Side chain changes in a minibinder against a bacterial thioredoxin domain protein

The target was a thioredoxin domain-containing protein from Betaproteobacteria. The site covered its Trp-Cys-Gly-Pro-Cys motif and the neighbouring loops and helices.

Target sequence: MKKWLIVFSLLSGFVQAETAIFSAQLPDLKNKIQAISQWKGKPLIVNFWATWCGPCREEIPEFIALQKQYAGKVQFIGIAIDEQKDVAAFSKQYGINYPILTGEANAMELMRKEGNQLGGLPFTAIYNAKGERIAIELGRLKKEKLENYLKELTRK

The starting binder, a helical design of 63 residues: QSERDKLFRDALREFKKLSRKVEDKPSDKSKKEFRKFFNKMKKEMPNEPFYVAMKRQYNHLMQ

Folding the sequences together gives this model.
Amino acid sequence: MKKWLIVFSLLSGFVQAETAIFSAQLPDLKNKIQAISQWKGKPLIVNFWATWCGPCREEIPEFIALQKQYAGKVQFIGIAIDEQKDVAAFSKQYGINYPILTGEANAMELMRKEGNQLGGLPFTAIYNAKGERIAIELGRLKKEKLENYLKELTRK
Amino acid sequence: QSERDKLFRDALREFKKLSRKVEDKPSDKSKKEFRKFFNKMKKEMPNEPFYVAMKRQYNHLMQ
Repeated sequence: MKKWLIVFSLLSGFVQAETAIFSAQLPDLKNKIQAISQWKGKPLIVNFWATWCGPCREEIPEFIALQKQYAGKVQFIGIAIDEQKDVAAFSKQYGINYPILTGEANAMELMRKEGNQLGGLPFTAIYNAKGERIAIELGRLKKEKLENYLKELTRK
Repeated sequence: QSERDKLFRDALREFKKLSRKVEDKPSDKSKKEFRKFFNKMKKEMPNEPFYVAMKRQYNHLMQ
């Protein structure tokens, strides 16, 4: 019985490969395809958003500040489900300091696979350095709550 | 399928335009225009993915 569970754990390519996020490839703001797997190996904060989403805009300055504080220890990325030109303009205006990728139907499906079945925004998925999804946050994620995650992910 | 995707993209673009107008210049006129569009979109596009996000933004701006 325990040996069978160990075999399941070794076959847990399913679990480790919550293949949705680390198998995804999306264009950046220069329209160059980026594999999200390049950011595996550190704690990863993936934020799904759109330029027209008010609560998304409210949390982004806090994300910018925390990315700056945790640079080198944690990686933030944004996945904007929106038109690339509008996202590029918004990113420049707000001074977003972490990678931004864009998508449409494919990014919506990716978000659903990562635990957002209804498709609400903003949505933040949080991964440890092993690539395991440890939390999801539906709706605006306040700085204090995100900081608690970051402290836990970077302890030691 | 293709026509449905096009309908969704067109609706999203119009949603962005009207929601921006209400946000930048709130008035009875801009809100009435946005409400009329949103009601039409809701009737024509039930169960679309992303509708939850659109509805949340609509409610945010209209309250």

All structures and outcomes here were computed rather than measured, and real binding may differ. Each step changed the incumbent, meaning the best design so far. Substitutions were always in the binder, which faced the target with helices 1 and 3.

Step 1 made two substitutions in helix 3, Phe50 to Leu and His60 to Tyr. The phenylalanine had rested against target Trp52, Ile81, Met108 and Leu121, while the histidine had no stable partner. The pair ranked far better and was carried forward. Leu50 kept only target Met108, but Tyr60 lay against target Gly54 and Pro55 and hydrogen bonded to Glu58. Binder Phe8 also gained contact with target Ile81, Glu104 and Ala105. Wider coverage of the site may have helped, though neither substitution could be credited alone.

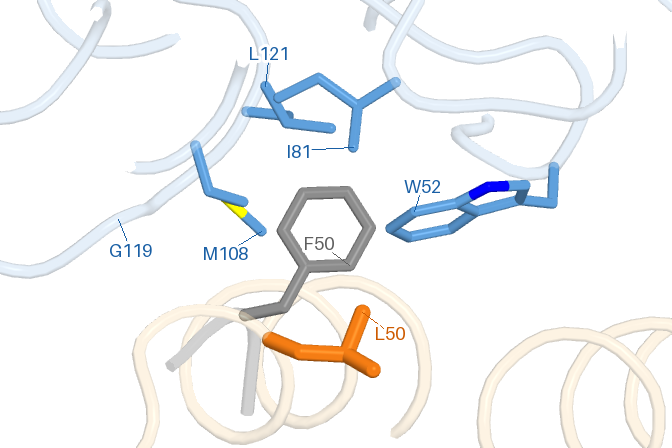
Phe50 to Leu near target Trp52, Ile81, Met108 and Leu121, with the old side chain gray, the new one orange and target residues blue. These views use one predicted model apiece and draw its polar contacts as dashes; the text counts only contacts that most of the models share.

Step 2 combined Ala53 to Phe with Tyr60 to Leu, both in helix 3. The alanine had touched target Trp52 and Leu121, and the tyrosine target Gly54, Pro55 and Glu58. This variant was a far poorer predicted binder and was dropped. It could not be placed reliably on the target, so crowding by the new ring and loss of the tyrosine's hydrogen bond were only possible explanations.

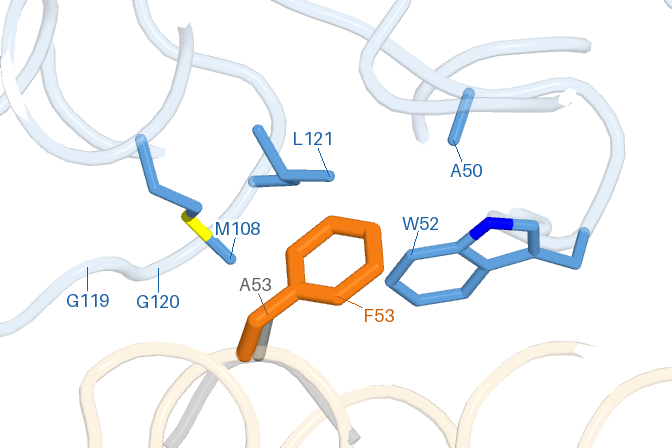
Ala53 to Phe, laid onto the earlier design's pose, with target Trp52, Met108 and Leu121.

Step 3 changed Arg56 to Gln in helix 3, where the arginine had lain against target Gly120 and hydrogen bonded to the backbone of Leu121. The design ranked higher and became the incumbent. Glutamine kept the backbone bond, binder Leu50 reached target Trp52, and binder Arg9 lost its packing against target Glu104. A shorter, neutral side chain may have fitted this target loop more easily.

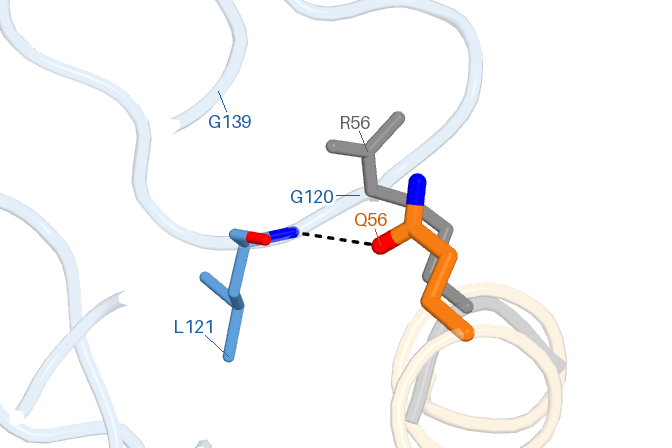
Arg56 to Gln beside target Gly120 and Leu121.

Step 4 paired Glu23 to Leu in helix 1 with Gln57 to Arg in helix 3. The glutamate had formed a salt bridge with target Arg57. The glutamine had hydrogen bonded to the backbone of target Trp52 and Gly54 while nestling against Trp52 and Cys53. The pair was predicted to impair binding greatly and was discarded. No dependable pose emerged. Both substitutions removed a polar partner of the target, and either could have been responsible.

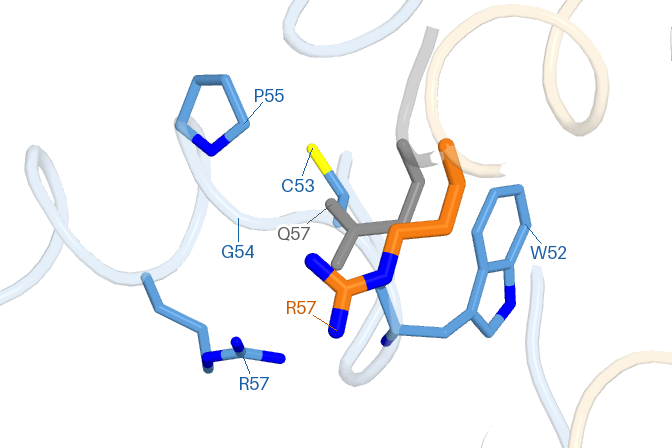
Binder Gln57 to Arg with target Trp52, Cys53, Gly54 and Arg57.

Step 5 changed Leu12 to Ile, at a helix 1 position that had touched target Trp52. The ranking stayed about the same, and leucine was retained. Isoleucine leaned on target Ile81 instead. Binder Arg9 regained target Glu104 and binder Arg20 formed a salt bridge with target Asp86, but binder Tyr60 lost target Gly54 and Pro55. The gains and losses may have cancelled.

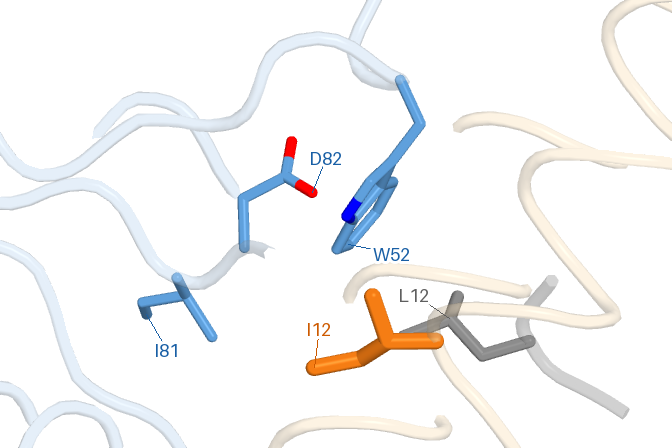
Leu12 to Ile near target Trp52, Ile81 and Asp82.

Step 6 changed Glu23 to Val, replacing the salt bridge partner of target Arg57. The variant was predicted to bind worse and was not kept. Valine made no lasting contact with the target, so the missing charge pair was the likely cost.

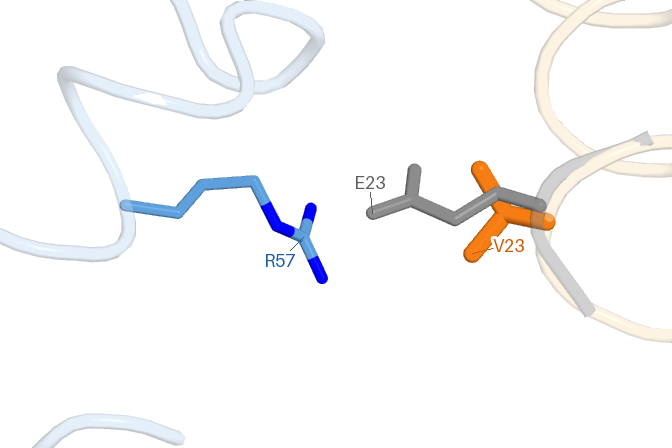
Glu23 to Val opposite target Arg57.

Step 7 changed Lys16 to Trp in helix 1. The lysine had lain along target Trp52 and formed salt bridges with Asp82, Glu83 and Asp86. The design ranked far lower, leaving the incumbent in place. Its position on the target was uncertain, but a bulky neutral ring was presumably a poor replacement for a positive charge among clustered acids.

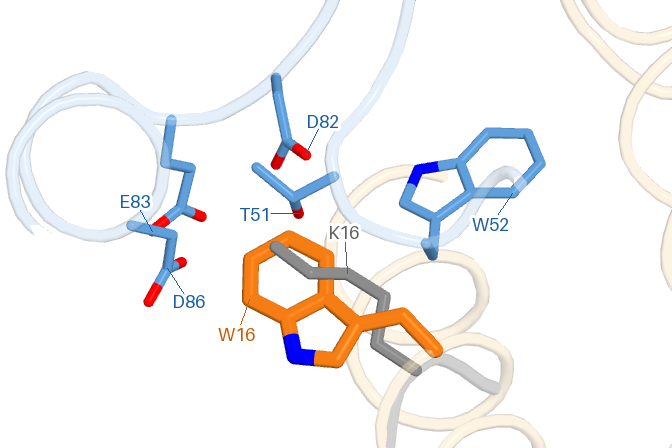
Lys16 to Trp with target Trp52, Asp82, Glu83 and Asp86.

Step 8 changed Gln57 to Leu, replacing the amide that had bonded to the backbone of target Trp52 and Gly54. The result was a much poorer predicted binder and was set aside. Leucine only packed against target Trp52, while binder Leu50 lost that ring and binder Tyr60 lost target Gly54. Leucine's side chain cannot form hydrogen bonds, which suggested that the glutamine's bonds had helped position helix 3.

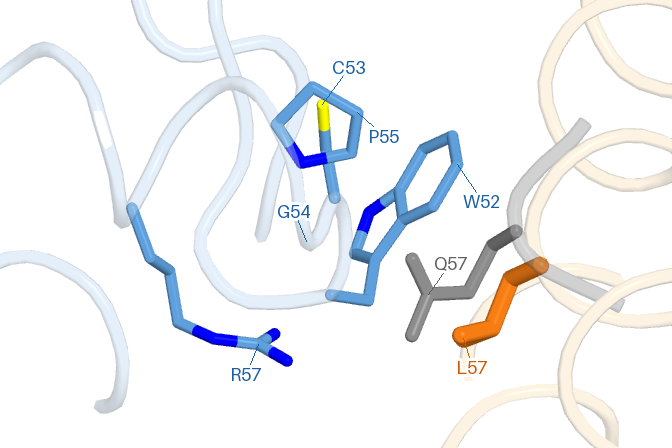
Gln57 to Leu beside target Trp52, Cys53 and Gly54.

Step 9 changed Phe15 to Asn in helix 1, where the ring had pressed against target Trp52. This was predicted to improve binding and was adopted. Asparagine only grazed the tryptophan, but binder Leu12 gained target Glu104 and binder Arg20 formed a salt bridge with target Asp86. Removing bulk may have let helix 1 settle more favorably.

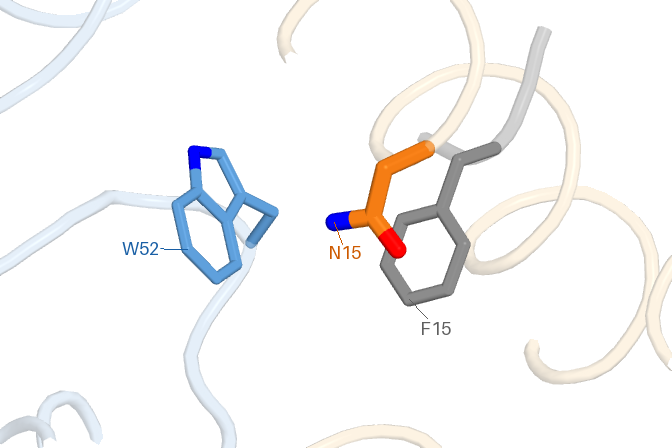
Phe15 to Asn next to target Trp52.

Step 10 changed Ser19 to Asp, one turn further along helix 1, where the serine had just brushed target Trp52. The variant ranked far worse and was dropped. There was no reliable pose to inspect. One possibility was that the charged carboxylate was costly to shield from water beside the tryptophan.

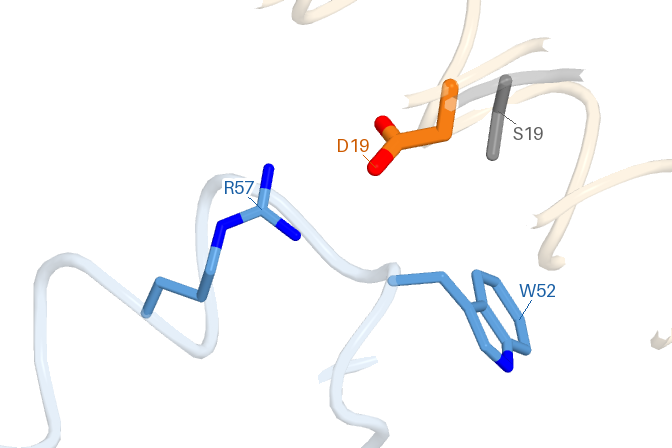
Ser19 to Asp near target Trp52 and Arg57.

Step 11 changed Gln56 to Leu. In the incumbent, the glutamine had touched target Gly120 and bonded to the backbone of Leu121. Predicted binding was essentially unchanged, and glutamine stayed. Leucine kept the Gly120 contact without the hydrogen bond, and binder Val52 lost target Gly119. The bond therefore seemed dispensable, and the gain in step 3 may have come from shedding arginine's charge or length.

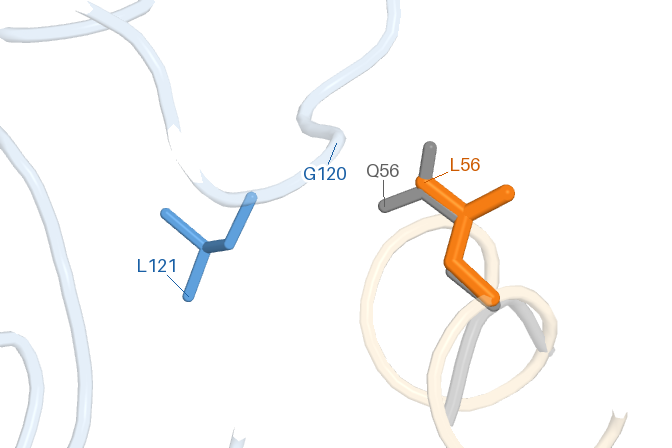
Gln56 to Leu with target Gly120 and Leu121.

Step 12 changed Lys16 to Tyr, at the position that had met target Trp52, Asp82, Glu83 and Asp86. The design was predicted to bind far worse and was discarded. Tyrosine touched Trp52 and Asp86 but made no salt bridges. Binder Asn15 gained packing against target Trp52, while binder Arg20 left target Asp86 and sat near the like charge of target Arg57. As in step 7, the acidic patch appeared to need a positive partner.

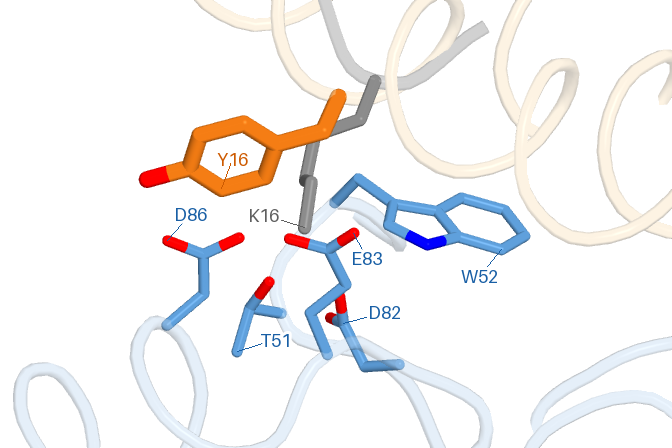
Lys16 to Tyr among target Trp52, Asp82, Glu83 and Asp86.

Step 13 changed Tyr60 to Thr. The tyrosine had covered target Gly54, Pro55 and Glu58 and hydrogen bonded to that glutamate. The variant ranked much lower, so tyrosine remained. Threonine found no stable partner, probably because it was too short. Packing was also lost between binder Leu12, Gln56 and Gln57 and target Glu104, Gly120 and Cys53, respectively.

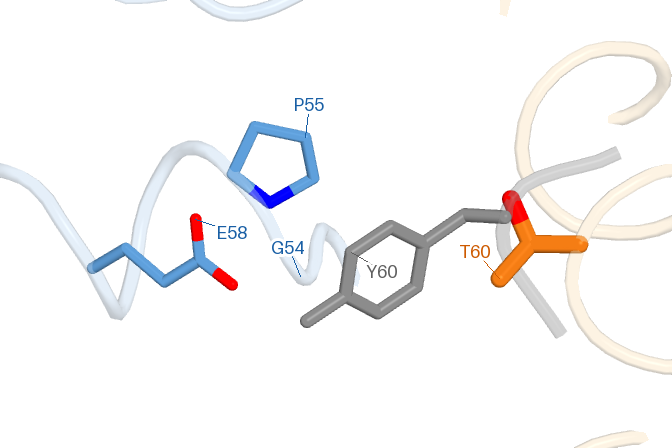
Tyr60 to Thr beside target Gly54, Pro55 and Glu58.

Step 14 changed Ala53 to Leu, enlarging a side chain that had sat against target Trp52 and Leu121. This was predicted to impair binding severely and was not adopted. Leucine added target Met108 and Gly120, and binder Gln56 gained packing against target Leu121. However, binder Phe8, Leu12 and Leu50 lost target Ile81, Glu104 and Trp52, respectively. The extra bulk probably acted as a wedge, as phenylalanine may have in step 2.

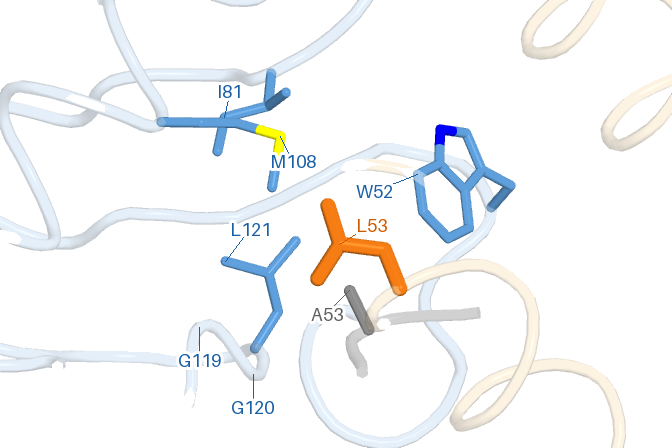
Ala53 to Leu among target Trp52, Met108, Gly120 and Leu121.

Step 15 changed Lys25 to Phe, at a binder loop position with no persistent target contact. It ranked about level with the incumbent, which was kept. Phenylalanine found no partner either, presumably because it lay too far from the site.

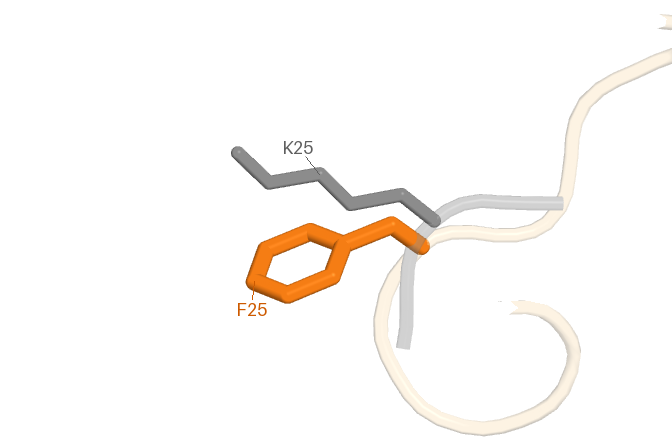
Lys25 to Phe, with no target residue close enough to draw.

Step 16 changed Asp5 to Met, early in helix 1, where the aspartate had only skimmed target Ala105. The design was a far poorer predicted binder and was dropped. Methionine did not engage the target, binder Leu12 lost target Glu104, and binder Pro49 lost target Met108. The aspartate's own contacts did not explain so large an effect.

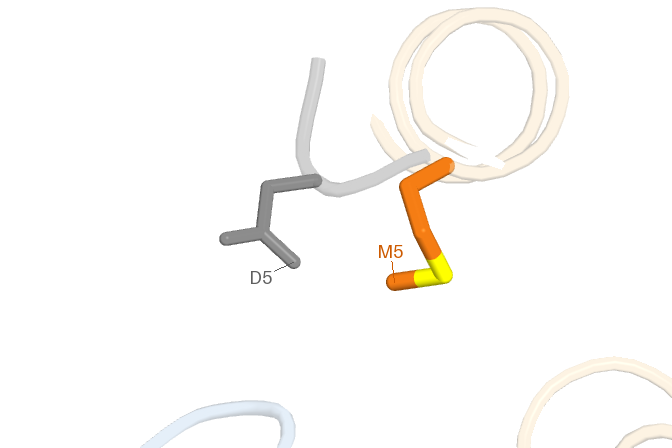
Asp5 to Met, with the old binder laid onto the new pose and no target residue near enough to draw.

Step 17 combined Lys16 to Glu with Gln56 to Leu. The lysine had engaged target Trp52 and the acidic patch, and the glutamine target Gly120 and Leu121. The pair ranked far worse and was discarded. No trustworthy pose was found. Since Gln56 to Leu alone had been neutral, the likely cause was Glu16 repelling target Asp82, Glu83 and Asp86.

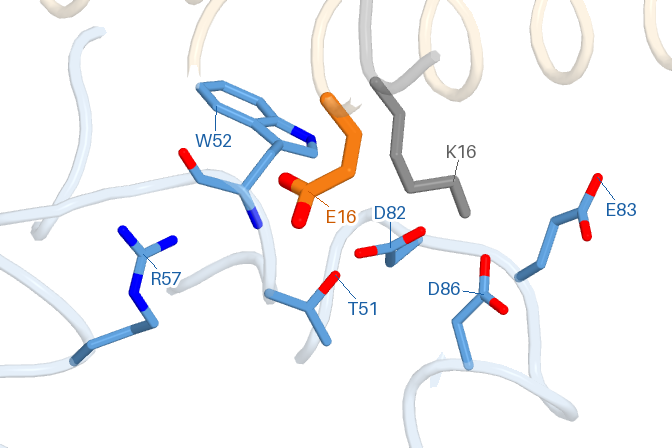
Lys16 to Glu with target Trp52, Asp82, Glu83 and Asp86.

Step 18 changed Leu61 to Ala near the end of helix 3, where the leucine had no regular contact with the target. The variant was a better predicted binder and became the incumbent. Alanine made no regular contact either, and binder Leu12 lost target Trp52 and Glu104. The contacts did not account for the gain.

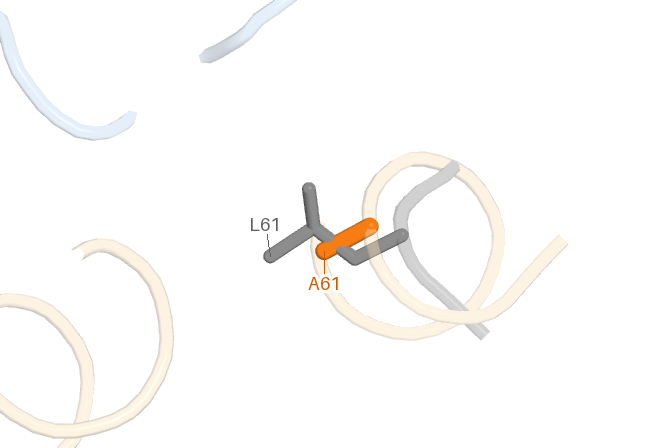
Leu61 to Ala, with no target residue within drawing range.

Step 19 changed Glu23 to Lys, reversing the charge that had paired with target Arg57. It was predicted to bind far worse and was not kept. Lysine sat close to that arginine, binder Arg20 lost its salt bridge to target Asp86, and binder Leu12 traded target Ile81 for Trp52. Repulsion on top of a lost salt bridge would explain a larger penalty than valine's in step 6.

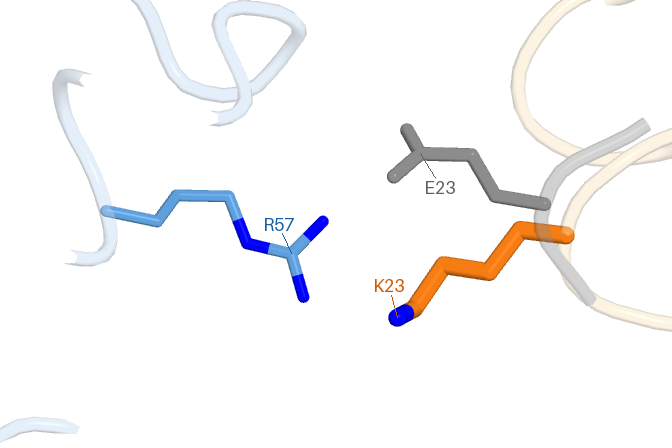
Glu23 to Lys opposite target Arg57.

The best design overall came from step 18 and ranked far better than the start. It carried Phe15 to Asn, Phe50 to Leu, Arg56 to Gln, His60 to Tyr and Leu61 to Ala.

Final sequence: QSERDKLFRDALRENKKLSRKVEDKPSDKSKKEFRKFFNKMKKEMPNEPLYVAMKQQYNYAMQ

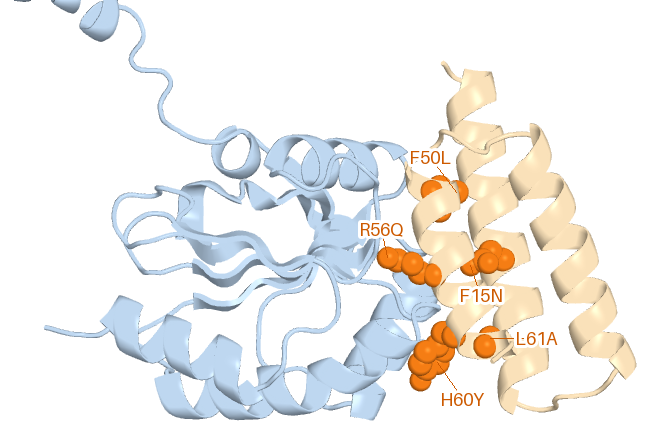
The final complex, with the target pale blue, the binder pale orange and side chains that differ from the start as orange spheres.

On binder helix 1, the predictions favored complementary charges: Lys16 against target Asp82, Glu83 and Asp86, and Glu23 against target Arg57. On helix 3, they favored a small Ala53 beside target Trp52 and Leu121, the Gln57 amide on the backbone of target Trp52 and Gly54, and Tyr60 reaching target Pro55 and Glu58. Neutral glutamine or leucine suited binder position 56, and the smaller Asn15 and Ala61 were preferred to the original residues. In the final model, binder Phe8 and Leu50 added hydrophobic packing around target Met108, and binder Arg9, Arg13 and Arg20 paired with target acids, though none of these was tested alone.

The predictions argued against aromatic or acidic residues at binder position 16, loss or reversal of the charge at 23, bulk at 53, loss of the amide at 57 and a short side chain at 60. They also disfavored aspartate at 19 and methionine at 5, so a position with little target contact was not necessarily free to change.